# Mutating a minibinder against deoxyuridine 5'-triphosphate nucleotidohydrolase

The target is deoxyuridine 5'-triphosphate nucleotidohydrolase.

Target sequence: MRVRVKKLHSEACIPRYANPQDSGFDLVATEDVIIAPGETALVPTGLAFEIPDGYELQIRPRSGVSLRTKLRVANTPGTVDSSYRGEVKVIIDNIAQLDELSYYWTFIDATIQPIDNGAQECPYGTYLIRAGDRIAQGVIAPVVRANLEETDGELADTERGSGGFGHTGVSA

Starting binder: GALVDAAYMFVLRRYVKVLMRELKLQLEMDKVAREGEPDAPERLARLDAQLEALGPISRPLRREAHPLARLRRRVRRAERAQ

The predicted pose of the binder on its target:
């Protein structure tokens, strides 16, 4: 399936799948963004997508980032509708708790660097996302559009329904 | 006790709020300067005015007497132990 991608900034990275079997392609930050404990930030990718009708672009977390950091994609899966032609931005939460101060940035790979040669402080657990960081992944997925029809009648029953009480119970 | 901890966190939250605004303004000013767009002087002047309006957040915390100074020393010890 062809999906045309436009760079809105010269520093934007055209996405690619890291491996042939990957479901998602990397989304890369185009600028530096700091996110303090408990903050939510928009991280720009500098990209606009031409998504075909019947599909959406989902913004999903990278498992390595979720494992090593307190950063989360706030609205995962983030939905980018097929009609959207604006810049795709990733909404990132920092779920660290404010506790103490430190003299270093924390990066998306969980490494640290002193701020201003150790002369500047920030809250411990503040992240600096750098331009070029792979902050999330994009997944192209089909989506079915329903014809929603209001009814004042009973909905059809199923074998899974409430199952009644007292026998097999309910199963998922 | 719990009352002292609550007062400490109140001061910390207020300090961090101003600290992070200053850091974000500095980061934005660095970005604008690096990009060098034709409107950069005008944008830098606006950002500098916002930074000035925050006042001197870098006003030194009084060394050992301030609760945040004690916190900073504890964090520095933990970082060195890594």
């Amino acid at each position: 399936m062809r999906v045309r991608v436009k760079k809105l900034h010269s520093e934007a990275c055209i996405p690619r799948y890291a491996n042939p079997q990957d479901s998602g392609f990397d989304l890369v930050a185009t600028e530096d963004v700091i996110i303090a404990p408990g903050e939510t930030a928009l991280v720009p990718t500098g990209l606009a997508f031409e998504i075909p009708d019947g599909y959406e672009l989902q913004i999903r977390p990278r498992s390595g980032v979720s494992l090593r950091t307190k950063l989360r994609v706030a609205n995962t899966p983030g939905t980018v509708d097929s009609s959207y032609r604006g810049e795709v931005k990733v909404i990132i939460d920092n779920i660290a708790q404010l506790d103490e101060l430190s003299y270093y940035w924390t990066f998306i790979d969980a490494t640290i660097q002193p701020i201003d040669n150790g002369a500047q402080e920030c809250p411990y657990g503040t992240y600096l996302i750098r331009a070029g960081d792979r902050i999330a992944q994009g997944v192209i997925a089909p989506v079915v559009r329903a014809n929603l029809e209001e009814t004042d009648g009973e909905l059809a029953d199923t074998e899974r329904g409430s199952g009644g009480f007292g026998h097999t119970g309910v199963s998922a | 006790g719990a009352l002292v901890d609550a007062a400490y966190m109140f001061v910390l939250r207020r300090y961090v709020k101003v600290l992070m605004r200053e850091l974000k303004l500095q980061l934005e000013m660095d970005k604008v300067a690096r990009e060098g767009e034709p409107d950069a002087p005008e944008r830098l002047a606006r950002l500098d005015a916002q930074l000035e309006a925050l006042g001197p957040i870098s006003r030194p915390l009084r060394r050992e007497a301030h609760p945040l100074a004690r916190l900073r020393r504890r964090v520095r010890r933990a970082e060195r132990a890594q």

All structures here are computed, so every effect on binding is a prediction rather than a measurement.

## Leu19Asn

What happens when Leu19Asn puts a polar side chain on the binder's first helix? Predicted binding is much stronger. Leucine rested against target Glu121 and Cys122, whereas asparagine hydrogen-bonds to the Glu121 backbone. Binder Met20 also gains contact with target Cys122 and Thr126, and binder Leu23 with target Trp105. The small amide probably satisfies the loop's backbone while letting its neighbours settle closer. This design becomes the current lead.

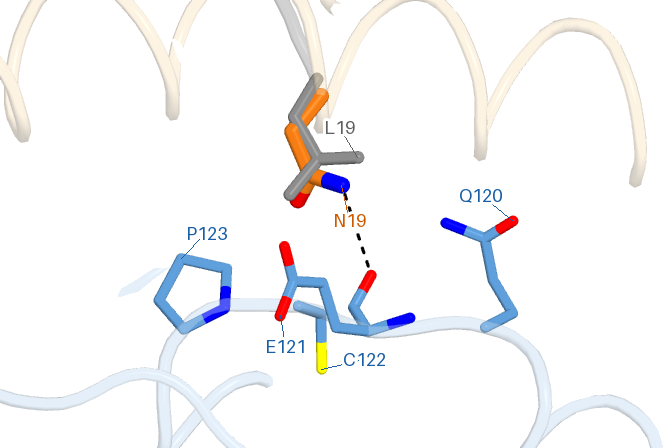
Leu19Asn, with the old side chain in gray, the new one in orange and target Gln120 through Pro123 in blue. The close-ups each come from a single predicted structure, whose polar contacts are dashed; the text goes by what most predictions agree on, which may be fewer bonds.

## Asn19Gln, Lys24Arg and Pro67Ala

Do Asn19Gln, Lys24Arg and Pro67Ala make a difference? Together they are predicted to be neutral, and the lead stands. Gln19 keeps the hydrogen bond to the target's Glu121 backbone, and Arg24 keeps the salt bridge to target Glu39, so the main polar chemistry survives. Position 67, on the second helix, has no steady target contact either way.

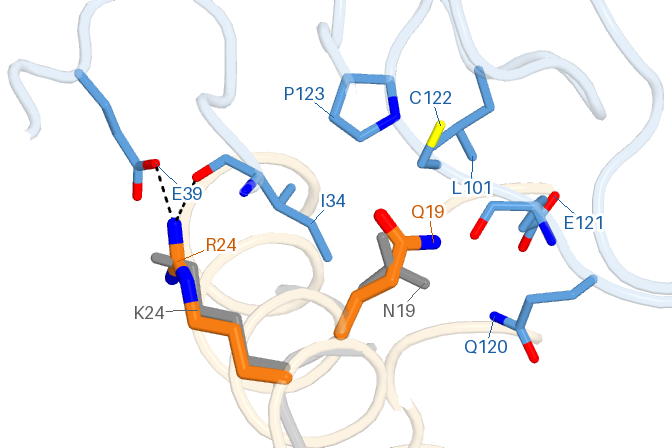
Asn19Gln and Lys24Arg with target residues including Ile34, Glu39 and Glu121.

## Pro41Ala

Does Pro41Ala, in the second helix, matter? Predicted binding is essentially unchanged, so the lead keeps proline. Alanine generally suits helices better, but neither residue engages the target here.

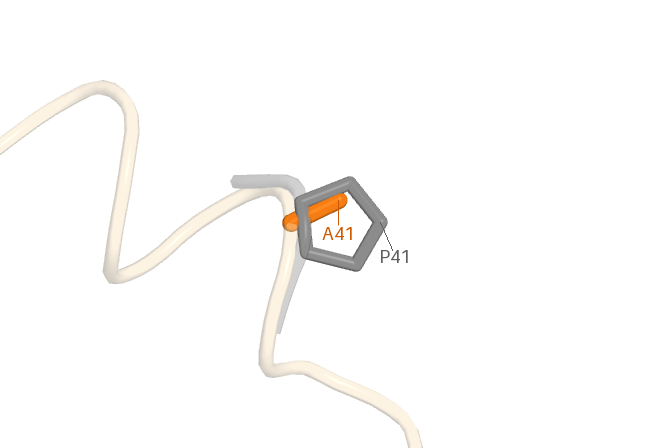
Pro41Ala, with no target residue near enough to draw.

## Tyr15Asn, Val16Gln and Lys24Tyr

How does the first helix take Tyr15Asn, Val16Gln and Lys24Tyr? The modelled interface deteriorates sharply, and the design cannot be placed reliably. In the lead, Tyr15 hydrogen-bonds to target Glu121, Val16 sits against target Leu98 and Pro123, and Lys24 pairs with target Glu39. Disturbing any of these could contribute.

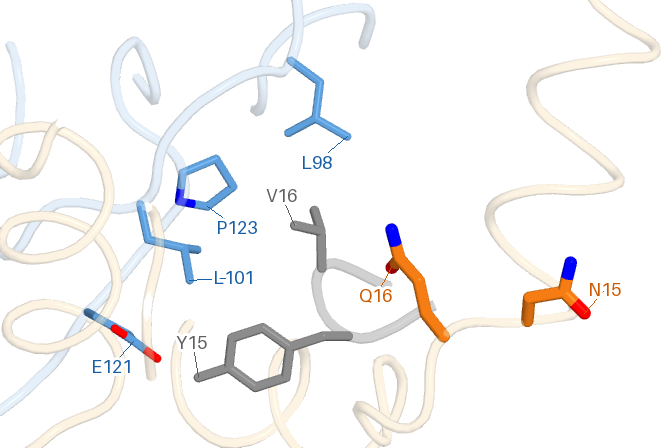
Tyr15Asn and Val16Gln laid onto the lead's pose, near target Leu98, Leu101, Glu121 and Pro123.

## Val16Phe, Leu23Met and Arg62Tyr

What about Val16Phe, Leu23Met and Arg62Tyr? The set is expected to reduce affinity greatly. Phe16 and Met23 reach further, to target Ala36 and Ile115 respectively. On the second helix, however, Tyr62 gives up arginine's hydrogen bond to target Tyr103 and trades its salt bridge with Glu121 for a hydrogen bond. Binder Tyr15 also lets go of that glutamate. The polar losses may outweigh the added packing.

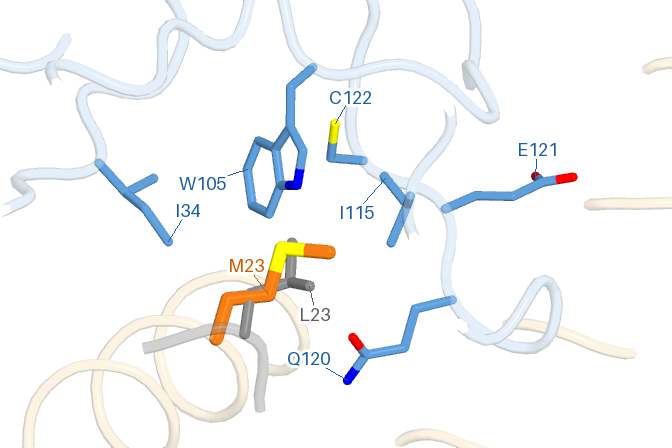
Leu23Met among target residues including Trp105, Ile115, Gln120 and Cys122.

## Lys24Gly, Leu27Phe and Arg72Lys

Where do Lys24Gly, Leu27Phe and Arg72Lys leave the binder? Predicted binding is weaker. Phe27 adds contact with target Trp105 and Leu128, and Lys72 preserves the salt bridge to target Asp99. Gly24, though, loses both target Ile34 and Glu39. Glycine also tends to destabilize helices, making it a plausible but unproven cause.

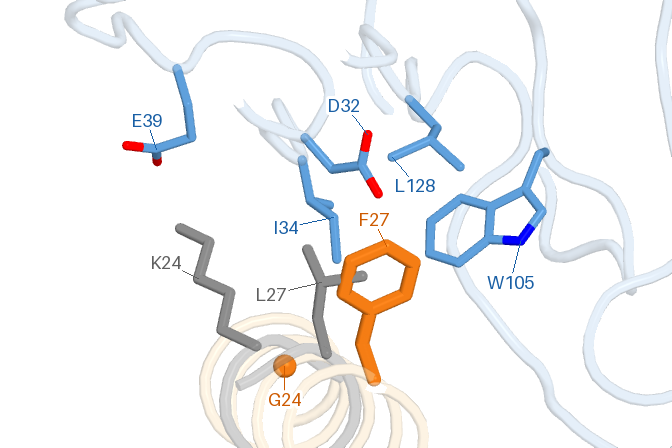
Leu27Phe and Lys24Gly beside target Asp32, Ile34, Glu39, Trp105 and Leu128.

## Tyr8Lys, Leu12Arg and Gln26Tyr

What follows from Tyr8Lys, Leu12Arg and Gln26Tyr, all in the first helix? They are predicted to be strongly deleterious, and no dependable binding mode emerges. In the lead, Tyr8 and Leu12 hold the target loop from Leu98 to Leu101, while Gln26 only grazes target Gln120. Two new charges may sit poorly beside the loop's leucines.

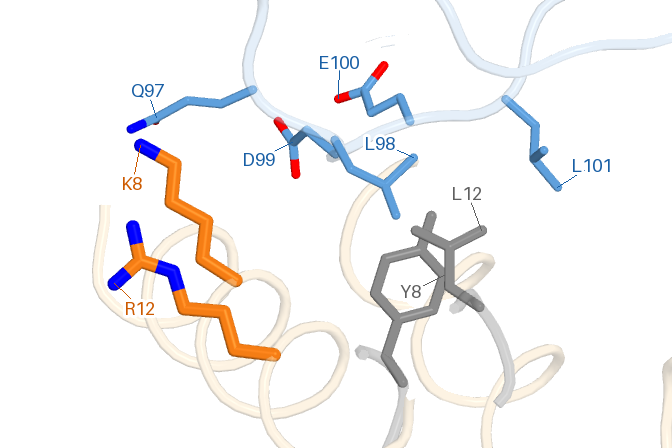
Leu12Arg and Tyr8Lys overlaid on the lead's pose, with target Gln97 through Leu101.

## Tyr8Asn

What does Tyr8Asn do alone? Predicted binding is much weaker. Tyrosine hydrogen-bonds to the backbone of target Asp99, while asparagine makes no lasting contact, probably because it is too short. Binder Leu12 loses Asp99 too, and new contacts elsewhere apparently fail to compensate.

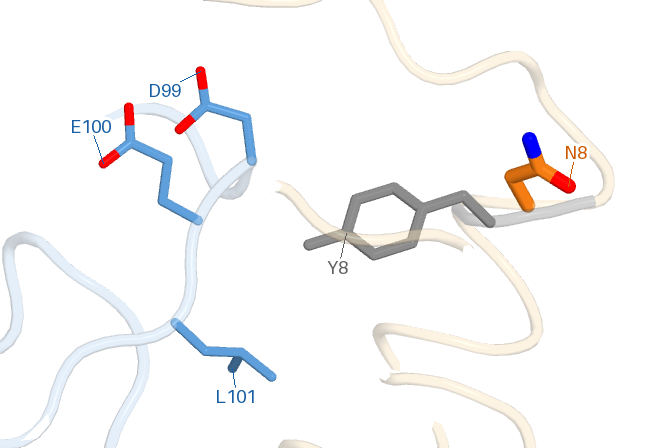
Tyr8Asn near target Asp99, Glu100 and Leu101.

## Leu23Ile, Lys24His and Arg62Ile

How do Leu23Ile, Lys24His and Arg62Ile fare? The modelled interface deteriorates markedly. Ile23 exchanges target Gln120 and Cys122 for Ile34, His24 loses the salt bridge to target Glu39, and Ile62 loses the polar links to target Tyr103 and Glu121. As with Arg62Tyr, binder Tyr15 releases Glu121, hinting that Arg62 helps position it in this lead.

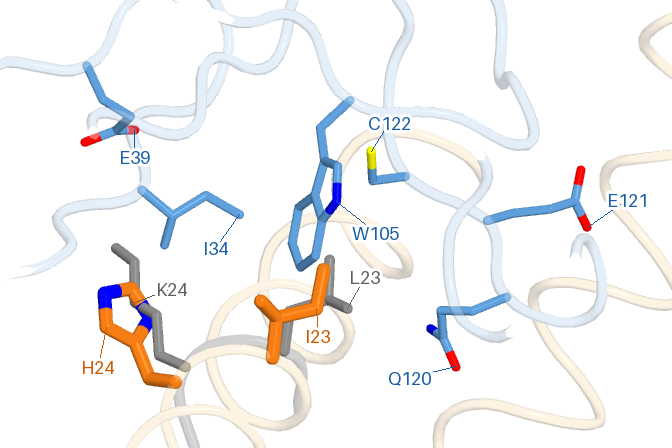
Leu23Ile and Lys24His with target residues including Ile34, Glu39 and Trp105.

## Lys31Arg, Arg43Gln and Ala81Arg

Do Lys31Arg, Arg43Gln and Ala81Arg shift anything? Expected affinity stays about level, and the lead is retained. Arg31 drops lysine's salt bridge to target Glu31, suggesting that this pair is dispensable. Second-helix positions 43 and 81 make no consistent target contact before or after.

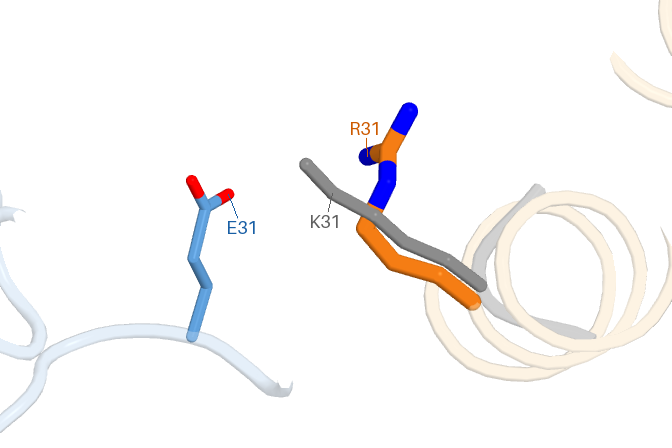
Binder mutation Lys31Arg beside target Glu31.

## Leu12Ile

Does the change of branching in Leu12Ile register? It is predicted to be neutral and is not carried forward. Isoleucine loses target Asp99 but still covers Leu98 and Leu101, so either hydrophobic shape seems to serve.

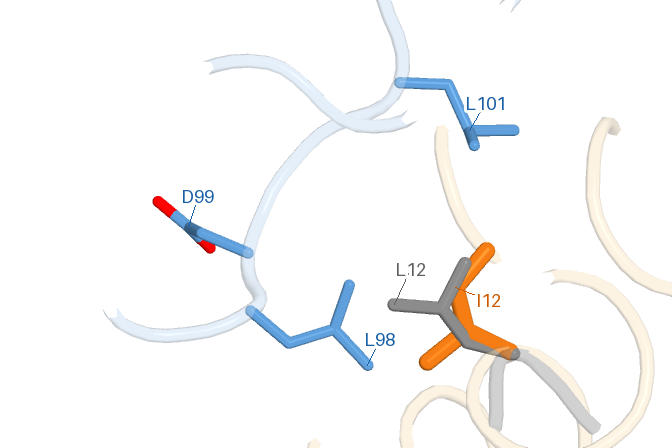
Leu12Ile with target Leu98, Asp99 and Leu101.

## Asn19Met, Met20Leu and Lys24His

What comes of Asn19Met, Met20Leu and Lys24His? They are expected to reduce affinity substantially, and the binder's placement becomes uncertain. Met19 lacks asparagine's amide, and His24 is usually uncharged. Leu20 may also miss parts of the target surface that methionine spans: Ala36, Cys122, Pro123 and Thr126. These effects cannot be separated here.

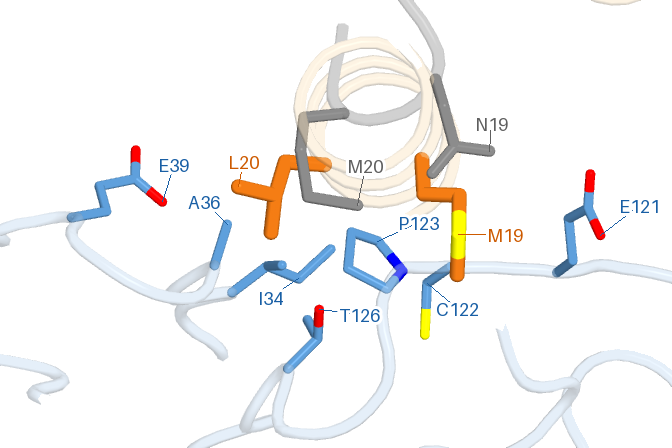
Met20Leu and Asn19Met superimposed on the lead's pose, near target Ala36, Glu121, Cys122, Pro123 and Thr126.

## Lys24Arg, Pro41Ala and Arg46Val

How about Lys24Arg with Pro41Ala and Arg46Val? Predicted binding holds steady, leaving the lead in place. Arg24 again pairs with target Glu39 and hydrogen-bonds to the Ile34 backbone, so either long, positive side chain appears acceptable. The two second-helix positions form no stable target contacts.

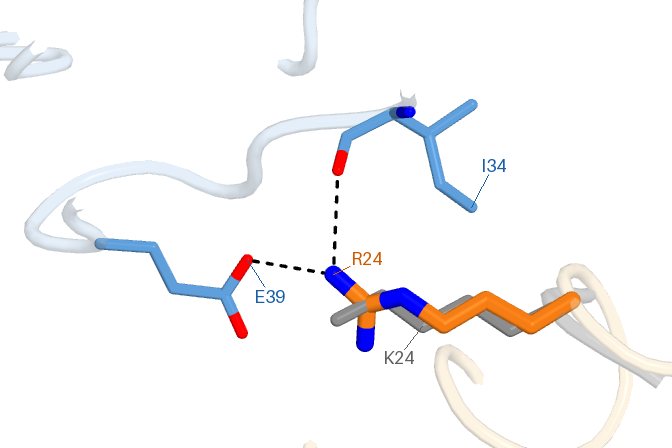
Lys24Arg beside target Ile34 and Glu39.

## Asn19Tyr

What does an aromatic ring do in Asn19Tyr? The mutation is predicted to be deleterious. Tyrosine still hydrogen-bonds to the target's Glu121 backbone, but binder Met20 loses target Cys122 and Thr126, and binder Leu23 also loses Cys122. The bond alone seems insufficient, perhaps because the ring holds its neighbours away from the loop.

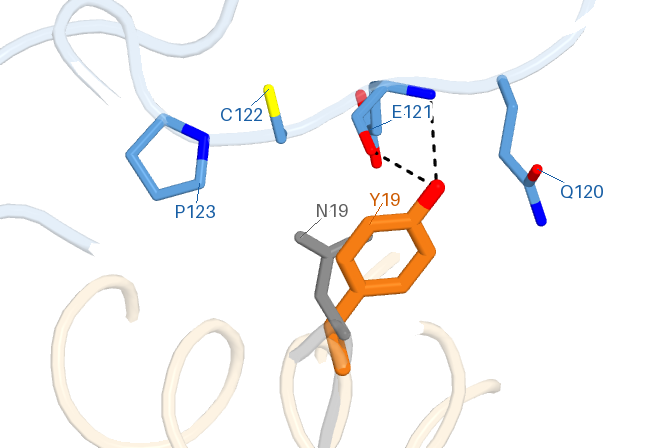
Asn19Tyr alongside target Gln120 through Pro123.

## Tyr8His, Val16Ile and Leu27Arg

How does the binder respond to Tyr8His, Val16Ile and Leu27Arg? Predicted binding is far weaker. Arg27 gains a salt bridge to target Asp32, and Ile16 reaches target Leu101. But His8 loses the bond to the target's Asp99 backbone, and binder Leu12 slips off Leu98 and Asp99. The resemblance to Tyr8Asn suggests that position 8 contributes.

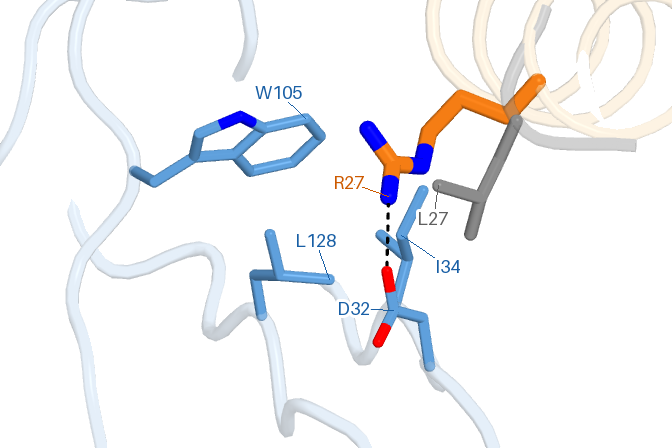
Leu27Arg with target Asp32, Ile34, Trp105 and Leu128.

## Asp30Arg, Glu35Arg and Ala65Val

What is the effect of Asp30Arg, Glu35Arg and Ala65Val? They are expected to enhance affinity, and this design becomes the current lead. None of the old residues had a steady target contact. On the first helix, Arg30 still has none and Arg35 just brushes target Glu31; on the second, Val65 skims target Leu101.

Binder Lys31 gains a hydrogen bond to the target's Asp32 backbone, while binder Arg62 loses its salt bridge to target Glu121. These contacts do not clearly explain the gain. Replacing two acids with arginines may suit the acidic target surface around Glu31 and Asp32.

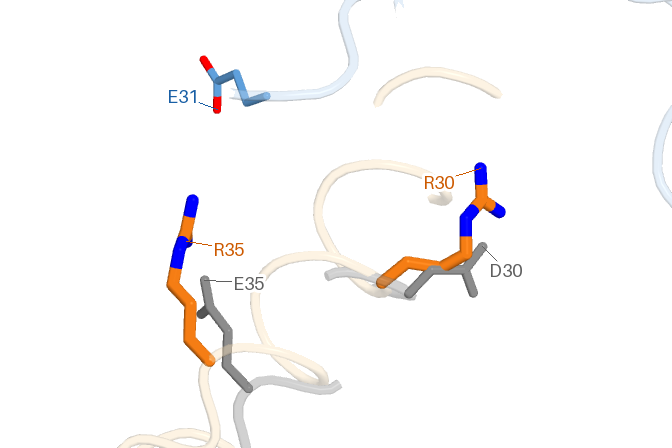
Glu35Arg and Asp30Arg with target Glu31.

## Leu12Arg

How does Leu12Arg behave alone in the new lead? The modelled interface deteriorates, so leucine stays. Arginine forms a salt bridge and a backbone hydrogen bond with target Asp99 but abandons Leu101, and binder Met9 loses target Leu98. Hydrophobic coverage appears to be worth more here than a charge pair.

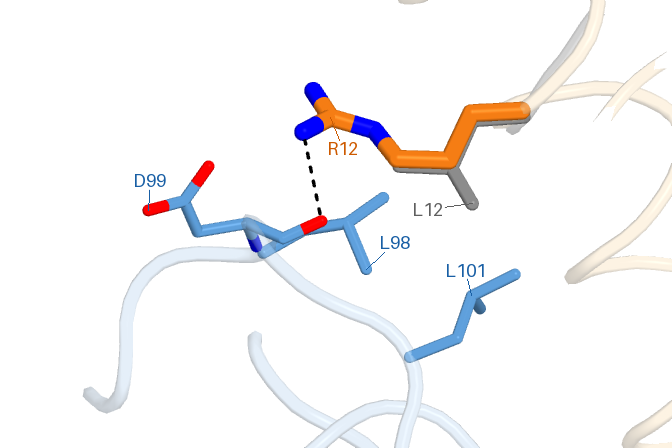
Leu12Arg near target Leu98, Asp99 and Leu101.

## The final design: Leu19Asn, Asp30Arg, Glu35Arg and Ala65Val

The best design carries these four mutations. Its interface is modelled with confidence, and its predicted binding is much stronger than the starting binder's.

Final sequence: GALVDAAYMFVLRRYVKVNMRELKLQLEMRKVARRGEPDAPERLARLDAQLEALGPISRPLRREVHPLARLRRRVRRAERAQ

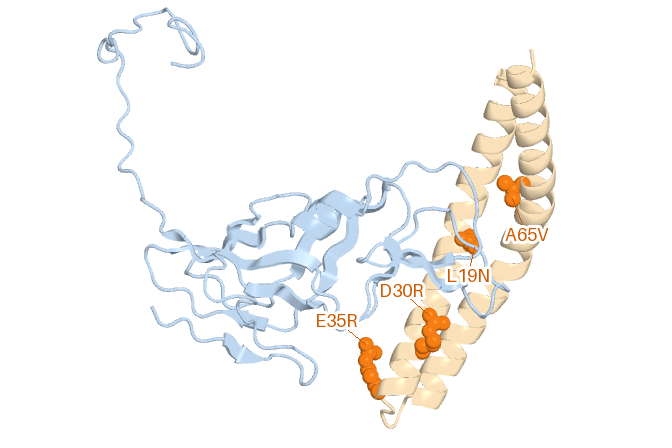
The final complex, with the target in pale blue, the binder in pale orange and the mutated side chains as orange spheres.

## What this target wants from a binder

The predictions favor an interface carried mainly by the binder's first helix. Its hydrophobic Met9, Leu12 and Val16 cover target Leu98, while Met20, Leu23 and Leu27 extend across target Cys122, Trp105 and Ile34. Position 12 tolerates isoleucine but disfavors arginine.

Polar groups appear to need the right reach. The models favor binder Tyr8 for the target's Asp99 backbone and an amide at binder position 19 for the Glu121 backbone. Every lead also keeps Tyr15 beside target Glu121 and a positive residue at position 24 facing target Glu39. On the second helix, Arg72 pairs with target Asp99. Arg30, Arg35 and Val65 are favored as a group.

The predictions argue against shortening Tyr8 or placing leucine or tyrosine at position 19. Less directly, they also disfavor removing the positive charge at position 24 or 62. Extra contacts elsewhere repeatedly fail to rescue designs that disturb these positions.